Mutations in a minibinder designed against a nuclear transport factor 2 family protein

The target is a nuclear transport factor 2 family protein from Actinomycetes, possibly a single domain of it. Its binding site spans helices, strands and connecting loops, and the binder is an 88-residue helical miniprotein.

Target sequence: MFRMTQYPAPADVAVRFIKAWGSQDMDAVAGLLAEDVTFESPRMKVHGAESTLATLGEFSQVVTGIDVLAVLGDDRQAMIMYDMATGPFGTLRVVDHLIVENGKIKADSIVFDTYELRKAQEG

Starting binder sequence: DDEDAEELVRILMKLILILKRMAKKLKDKDPELAKELRKIAKKVIKIVKKIVRGGDLPNFDKDLVEKNLDYYEDHPDGDVVETIFNFV

Backbone model:
Amino acid sequence: MFRMTQYPAPADVAVRFIKAWGSQDMDAVAGLLAEDVTFESPRMKVHGAESTLATLGEFSQVVTGIDVLAVLGDDRQAMIMYDMATGPFGTLRVVDHLIVENGKIKADSIVFDTYELRKAQEG
Amino acid sequence: DDEDAEELVRILMKLILILKRMAKKLKDKDPELAKELRKIAKKVIKIVKKIVRGGDLPNFDKDLVEKNLDYYEDHPDGDVVETIFNFV
């Protein structure tokens, strides 16, 4: 008996997602998002692939490098920690918590220190 | 040295984004000033490209920096800063 469907492990999806986003390969990013994905940052919650892709695409325009530090996951979720170099804001250490279903990201929640970005808002 | 060049790139990339945001805000109220701010931003983009091509930037992916600068140049009315501020 064959199993017809095999999806990459959530940890593999996480690495592909962060590397694609970090290199501005937004077609690859789009292929990894569920249509009804939810995206959550410290202050923002976005629903749907189109809005999430637009938000991620805009933020990618300040990213100047990605260094993946760790990835862990099980069959439904992943946590990925990486250093995100930015041109204007320095290097930010970020963790994404991803819920992955059928090889697609259903939820992405990120945590990082917002100090440098909030400082730039005041200036 | 490398740290000085990276700090300068950081400062100039901030300046590009500030100029673009100001030009967008002034588009209807003072279109001639908005046009001048976009011209200055374009000049700063060229300066950063020169620095990137001529220096060692160990914390920057040079290809990504040039992609970012091309994006800023190709989208004169874009406001990356507003999206980022909503993000945090």

All structures, and all judgements of whether binding rises, falls or holds, come from computation rather than measurement. Each candidate is made from the best design so far, called the parent, and compared with it.

The first candidate has glycine in place of Leu17, which rests on the target's Pro88 from the binder's first helix. Introduce this mutation and the prediction is a decline in binding, so the parent stays. No reliable pose emerges. Glycine removes a nonpolar contact and may also loosen the helix.

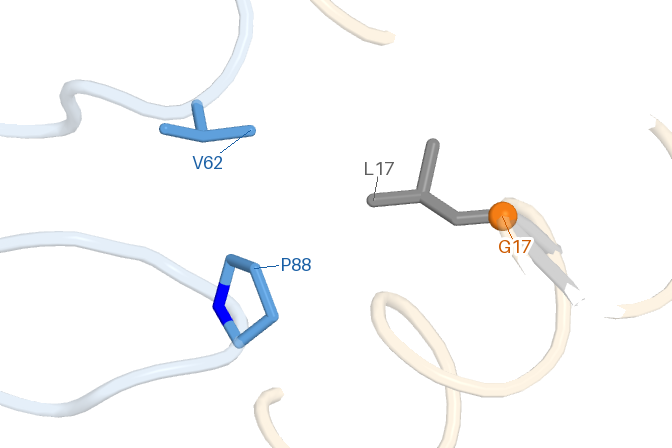
Glycine in place of Leu17, overlaid on the parent's pose near target Val62 and Pro88, with the old side chain gray, the new residue orange and target residues blue. The close-ups each come from a single predicted structure, whose polar contacts are dashed; only those that persist from model to model count as bonds in the text.

Next comes isoleucine in place of Phe87, which reaches from the binder's fourth helix into a largely nonpolar pocket of target Phe39, Ser41, Met44, Thr55, Phe59, Ile110 and Phe112. For this variant, the predicted strength of binding persists, and the parent is retained. Isoleucine touches less of the pocket but keeps a backbone hydrogen bond to target Ser41 and adds one with Arg43. An aromatic ring appears unnecessary here.

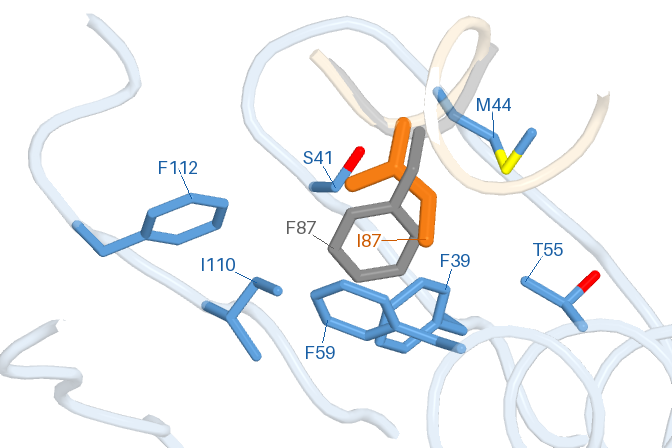
Isoleucine in place of Phe87, with target Phe39, Met44, Phe59 and Phe112.

Another candidate combines methionine in place of Phe87 with glutamine in place of Arg10, a first-helix residue lying against target Gly87, Pro88 and Gly90. Benchmarked against the parent, it ranks higher for predicted binding and becomes the new parent. Gln10 only grazes that loop, while Met87 contacts target Phe39, Ser41, Met44 and Phe59 and forms a backbone hydrogen bond with Arg43, as binder Val88 loses its own. Flexible methionine may fit the pocket well, but either mutation could be responsible.

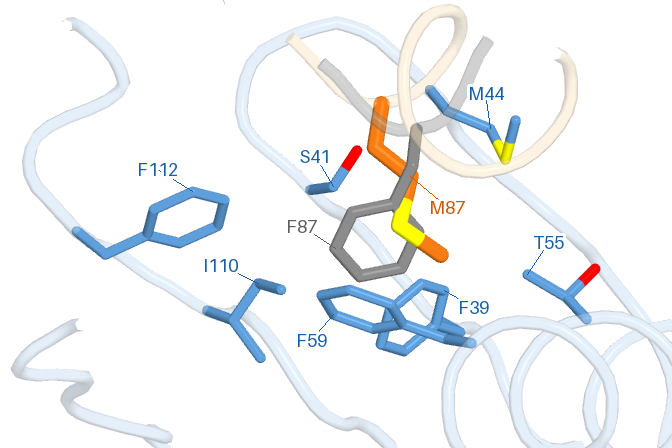
Methionine in place of Phe87, with target Phe39, Ser41, Met44 and Phe59.

Serine in place of Gly78 alters a binder loop residue that has no lasting contact with the target. The result is an improvement in modelled binding, and the mutation is carried forward. Ser78 makes no stable contact either, so the interface offers no explanation. It may restrict the loop leading into the fourth helix.

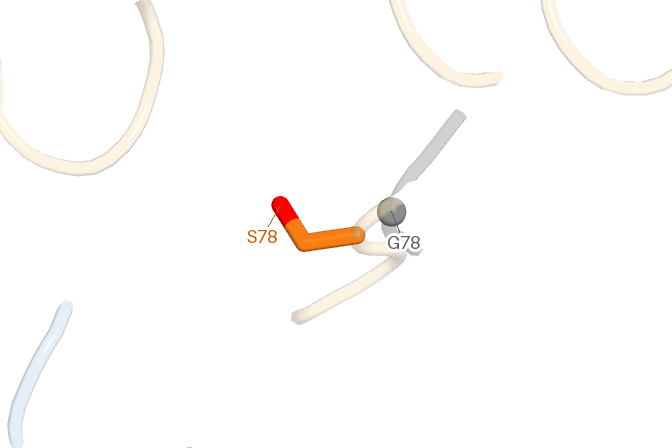
Serine in place of Gly78, with no target residue near enough to be drawn.

Glutamine in place of Met87 changes the binder side chain seated against target Phe39, Met44 and Phe59. The predicted strength of binding shrinks sharply, and the mutation is dropped. Gln87 touches only target Met44 and Thr55, the backbone hydrogen bonds disappear, and binder Val88 leaves target Leu117. Although similar in length to methionine, glutamine ends in a polar amide that is probably costly to bury here.

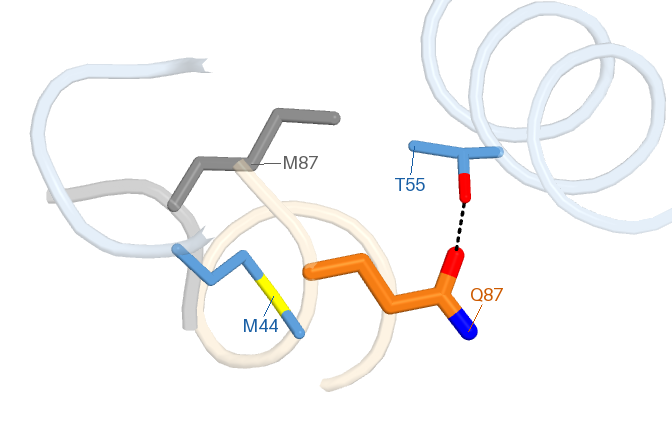
Glutamine in place of Met87, with the parent overlaid on the new pose beside target Met44 and Thr55.

The following candidate has glutamine in place of Val88, the binder's C-terminal residue, which sits against target Phe112, Thr114, Leu117 and Arg118. It ranks below the parent for predicted binding and is set aside. Gln88 keeps only the Thr114 contact and hydrogen bonds to target Gln121. That bond apparently does not repay the lost nonpolar packing.

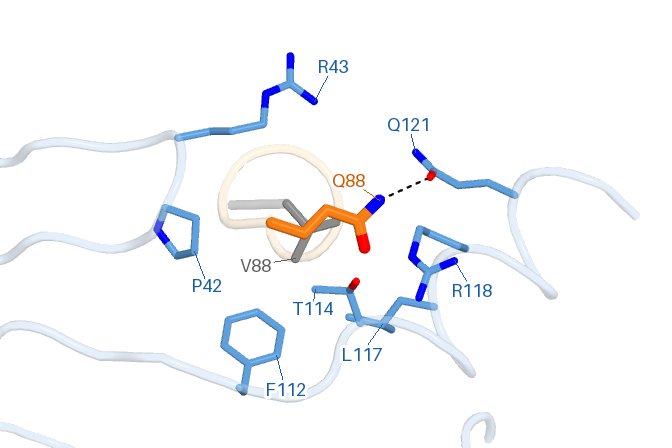
Glutamine in place of Val88, with target Phe112, Thr114, Leu117, Arg118 and Gln121.

Aspartate in place of Asn68 is tested with leucine in place of Ile84. From the binder's third helix, Asn68 hydrogen bonds to target Gln24 and the backbone of Gln61 and Val63, while Ile84, in the fourth, contacts target Phe59, Val62 and Leu117. Together the mutations bring a decline in computed binding, and neither is kept. Asp68 retains the Gln24 bond but loses those to the backbone, plausibly because its carboxylate cannot donate hydrogen bonds. Leu84 exchanges target Leu117 for Phe89, and either change could account for the decline.

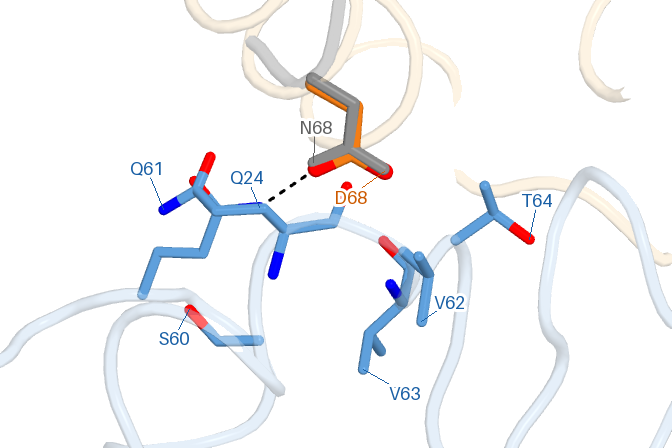
Aspartate in place of Asn68, with target Gln24, Gln61, Val62 and Val63.

Leucine in place of Gln10 comes with glycine in place of Asp79. In the parent, Gln10 touches target Gly87 and Pro88, and Asp79, early in the fourth helix, brushes target Glu58. Predicted binding weakens greatly, so the parent stands. Leu10 touches only Gly87, Gly79 remains marginal, and binder Phe60 and Lys67 lose their contacts with target Thr64 and Gln24, respectively. Glycine may destabilize the helix, though its effect cannot be separated from leucine's.

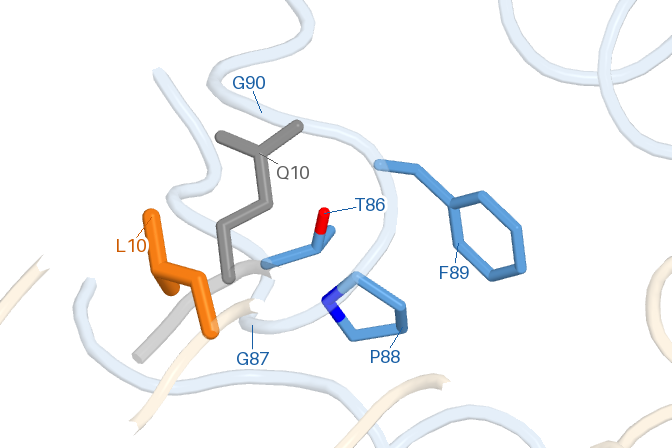
Leucine in place of Gln10, with the target loop from Thr86 to Gly90.

Two third-helix mutations follow: alanine in place of Leu64, which covers target Gly22, Ser23, Gln24 and Thr64, and serine in place of the hydrogen-bonding Asn68. The candidate ranks about equally with the parent for predicted binding and is not adopted. Ala64 touches target Ser23 and gains a backbone hydrogen bond to Gln24, while Ser68 still bonds to Gln24 and the Gln61 backbone. These bonds, with new contacts from the binder's first helix, may offset the smaller side chains.

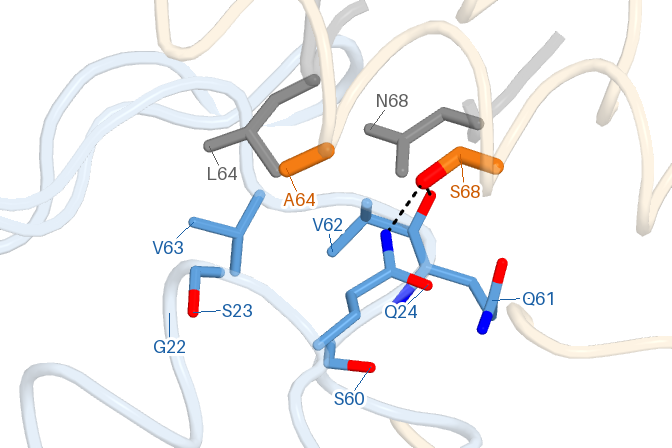
Alanine in place of Leu64 and serine in place of Asn68, with target Ser23, Gln24, Gln61 and Val63.

Arginine in place of Gln10 and phenylalanine in place of Met87 restore the starting residues at the target's Pro88 loop and Phe59 pocket. Introduce both and predicted binding declines, leaving the parent unchanged. Arg10 scarcely reaches the loop, and Phe87 gains target Thr55 and Ile110 but gives up Met44 and the Arg43 backbone bond. This supports the Gln10 and Met87 pair without showing which matters more.

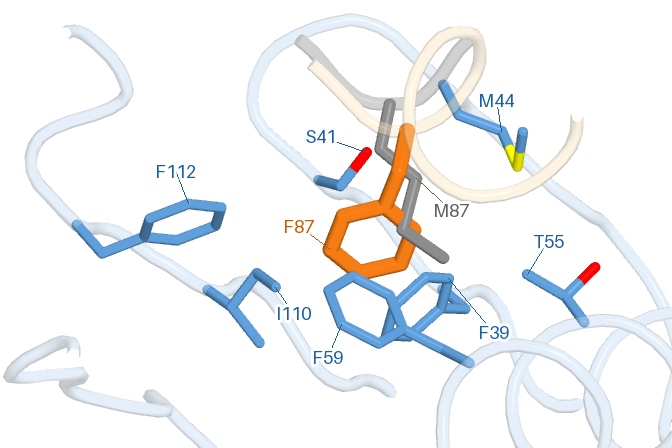
Phenylalanine in place of Met87, with target Phe39, Thr55, Phe59 and Ile110.

Lysine in place of Thr83, a fourth-helix residue touching target Glu58, is combined with glutamine in place of the pocket residue Met87. The modelled strength of binding falls, and the pair is discarded. Lys83 touches Glu58 without forming a salt bridge. Gln87 keeps the backbone bond to target Ser41 but packs against Met44 alone, again suggesting a poor match to the pocket. The drop is smaller than with Gln87 by itself, so lysine may compensate somewhat.

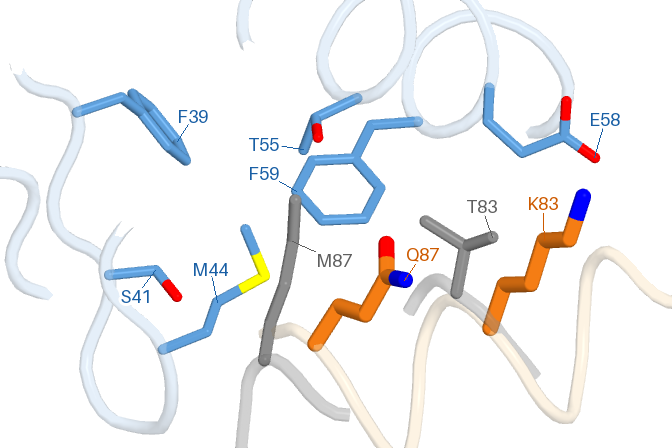
Lysine in place of Thr83 and glutamine in place of Met87, with target Ser41, Met44, Glu58 and Phe59.

Asparagine in place of Ile84 alters the binder's contact with target Phe59, Val62 and Leu117. Benchmarked against the parent, this variant ranks far lower for predicted binding and goes no further. It yields no dependable pose, probably because a polar amide is ill suited to this hydrophobic patch.

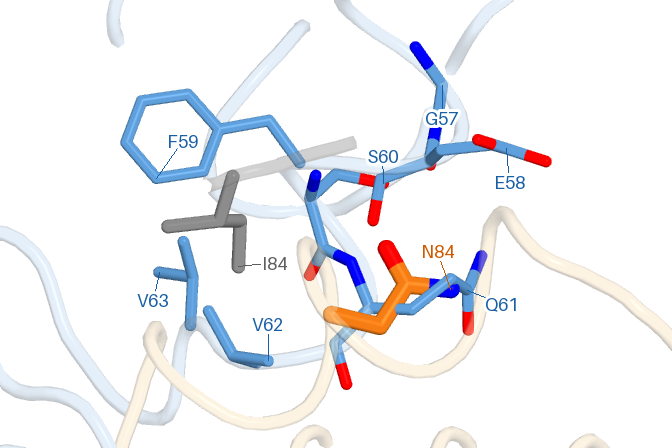
Asparagine in place of Ile84, overlaid on the parent's pose near target Phe59 and Val62.

Valine in place of Ile84 shortens the side chain on that same patch. The prediction is no appreciable shift in binding, and the parent remains. Val84 keeps all of isoleucine's partners and adds target Phe89, suggesting that a smaller branched, nonpolar residue is sufficient.

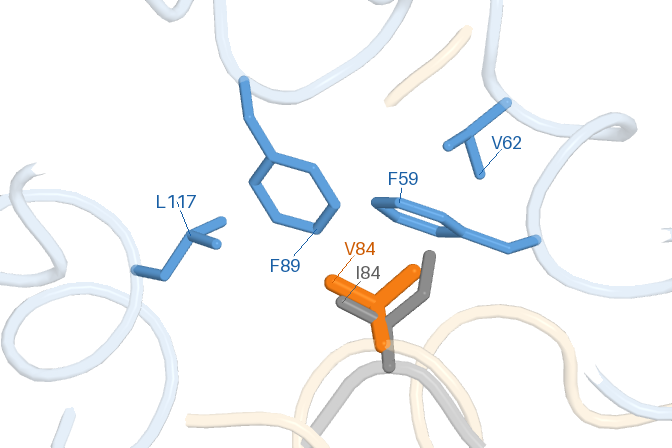
Valine in place of Ile84, with target Phe59, Val62, Phe89 and Leu117.

Valine in place of Ile84 is then paired with leucine in place of Lys14, which lies against target Pro88 from the first helix. Predicted binding strength holds about steady, and neither mutation is adopted. Leu14 also touches Pro88, and Val84 packs as it does alone. Since valine by itself is neutral, the charge at binder position 14 appears dispensable.

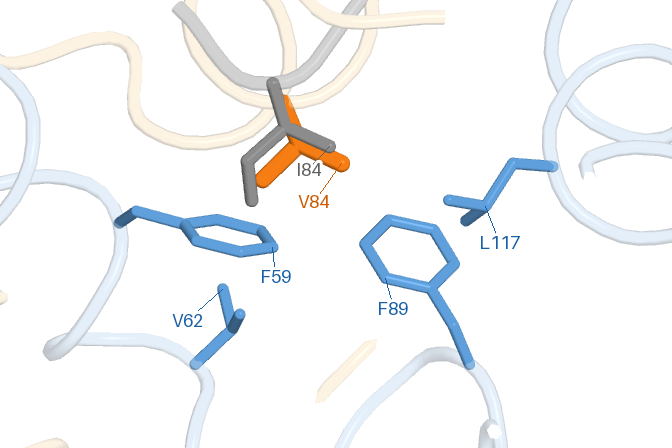
Valine in place of Ile84, from the candidate also carrying Leu14, with target Phe59, Val62, Phe89 and Leu117.

Asparagine in place of Asp79 removes a binder charge at the fringe of target Glu58. This candidate ranks higher for computed binding and becomes the parent. Asn79 still makes little contact, but binder Thr83 gains target Thr55 and binder Phe85 gains a backbone hydrogen bond to target Gln121, while binder Lys67 leaves target Gln24. Relief of repulsion between neighboring carboxylates is a likely reason.

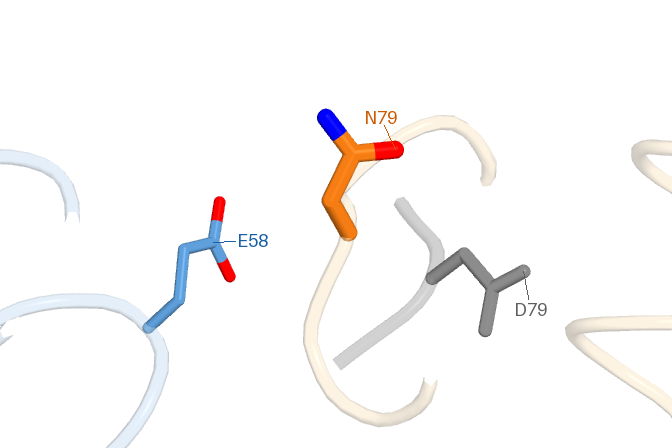
Asparagine in place of Asp79, with target Glu58.

Leucine in place of Phe60 changes a binder loop residue that rests on target Thr64. It produces a decline in predicted binding and is not kept. Leu60 hardly reaches Thr64, so the larger ring may be needed to span the gap.

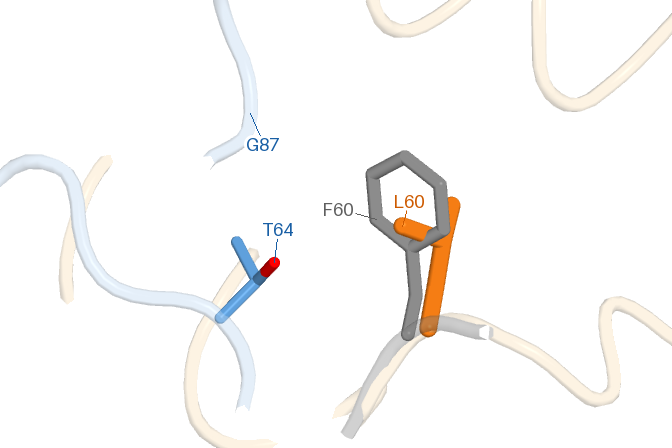
Leucine in place of Phe60, with target Thr64 and Gly87.

Phenylalanine in place of Tyr72 removes the hydroxyl from a third-helix residue that packs against target Gln61 and hydrogen bonds to its backbone. The expected strength of binding shrinks, and the parent stays. Phe72 preserves the packing but not the bond, which points to the hydroxyl as the useful feature.

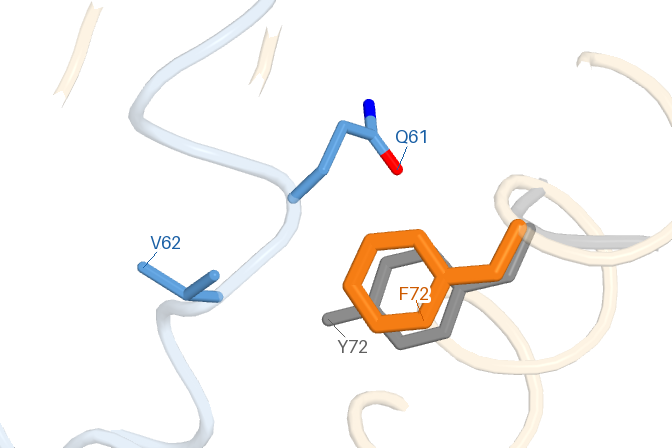
Phenylalanine in place of Tyr72, with target Gln61 and Val62.

Glutamate in place of Phe85 is combined with alanine in place of Asn86, both in the fourth helix. Phe85 contacts target Ala120 and Gln121, with a backbone bond to the latter, while Asn86 grazes target Arg43 and Met44. The candidate ranks above the parent for predicted binding, and both mutations are kept. Glu85 touches only Gln121, Ala86 stays peripheral, and binder Leu17 gains target Phe89. These contacts do not readily explain the gain. Both new residues favor helices, which may help, but neither is tested alone.

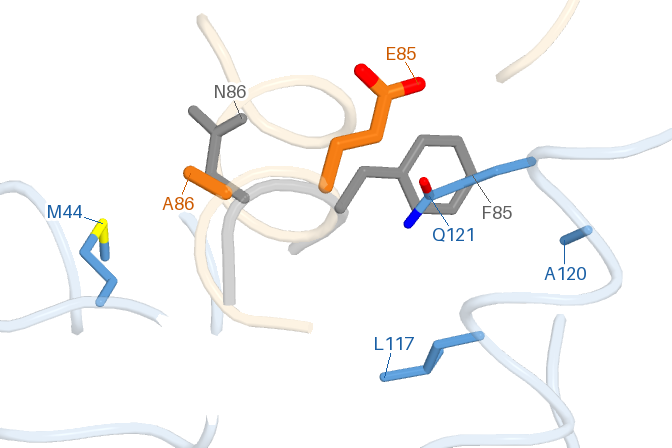
Glutamate in place of Phe85 and alanine in place of Asn86, with target Met44, Leu117, Ala120 and Gln121.

This candidate is the best design overall, with a confidently modelled interface and far better predicted binding than the start. It carries the mutations to Gln10, Ser78, Asn79, Glu85, Ala86 and Met87.

Final binder sequence: DDEDAEELVQILMKLILILKRMAKKLKDKDPELAKELRKIAKKVIKIVKKIVRGGDLPNFDKDLVEKNLDYYEDHPDSNVVETIEAMV

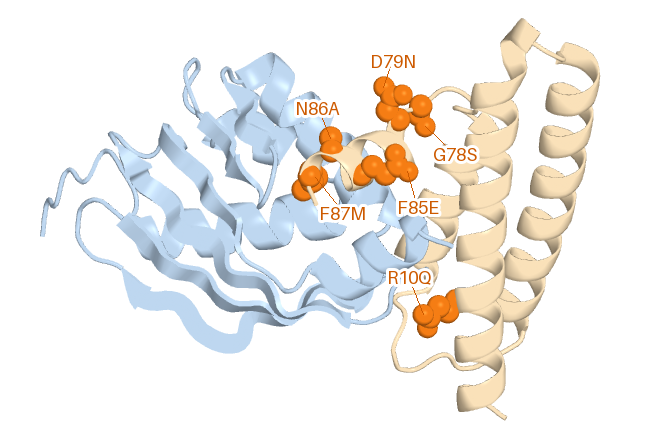
The final complex, with the target pale blue, the binder pale orange and side chains that differ from the start as orange spheres.

For this target, the predictions favor nonpolar anchors near the binder's C-terminus: isoleucine or valine at position 84 against target Phe59, Val62 and Leu117, a hydrophobic residue at 87 in the pocket of target Phe39 and Phe59, and valine at 88 against target Phe112 and Leu117. Methionine at 87 does best when paired with glutamine at 10. They also favor keeping binder Leu17 on target Pro88 and binder Phe60 on target Thr64.

Around target Gln61, the predictions favor hydrogen-bond donors, namely tyrosine at binder position 72 and probably asparagine or serine at 68. At the margins they prefer serine at 78, neutral asparagine at 79 near target Glu58, and the Glu85 and Ala86 pair. They disfavor polar amides at binder positions 84, 87 and 88, glycine at 17, leucine at 60 and loss of the Tyr72 hydroxyl.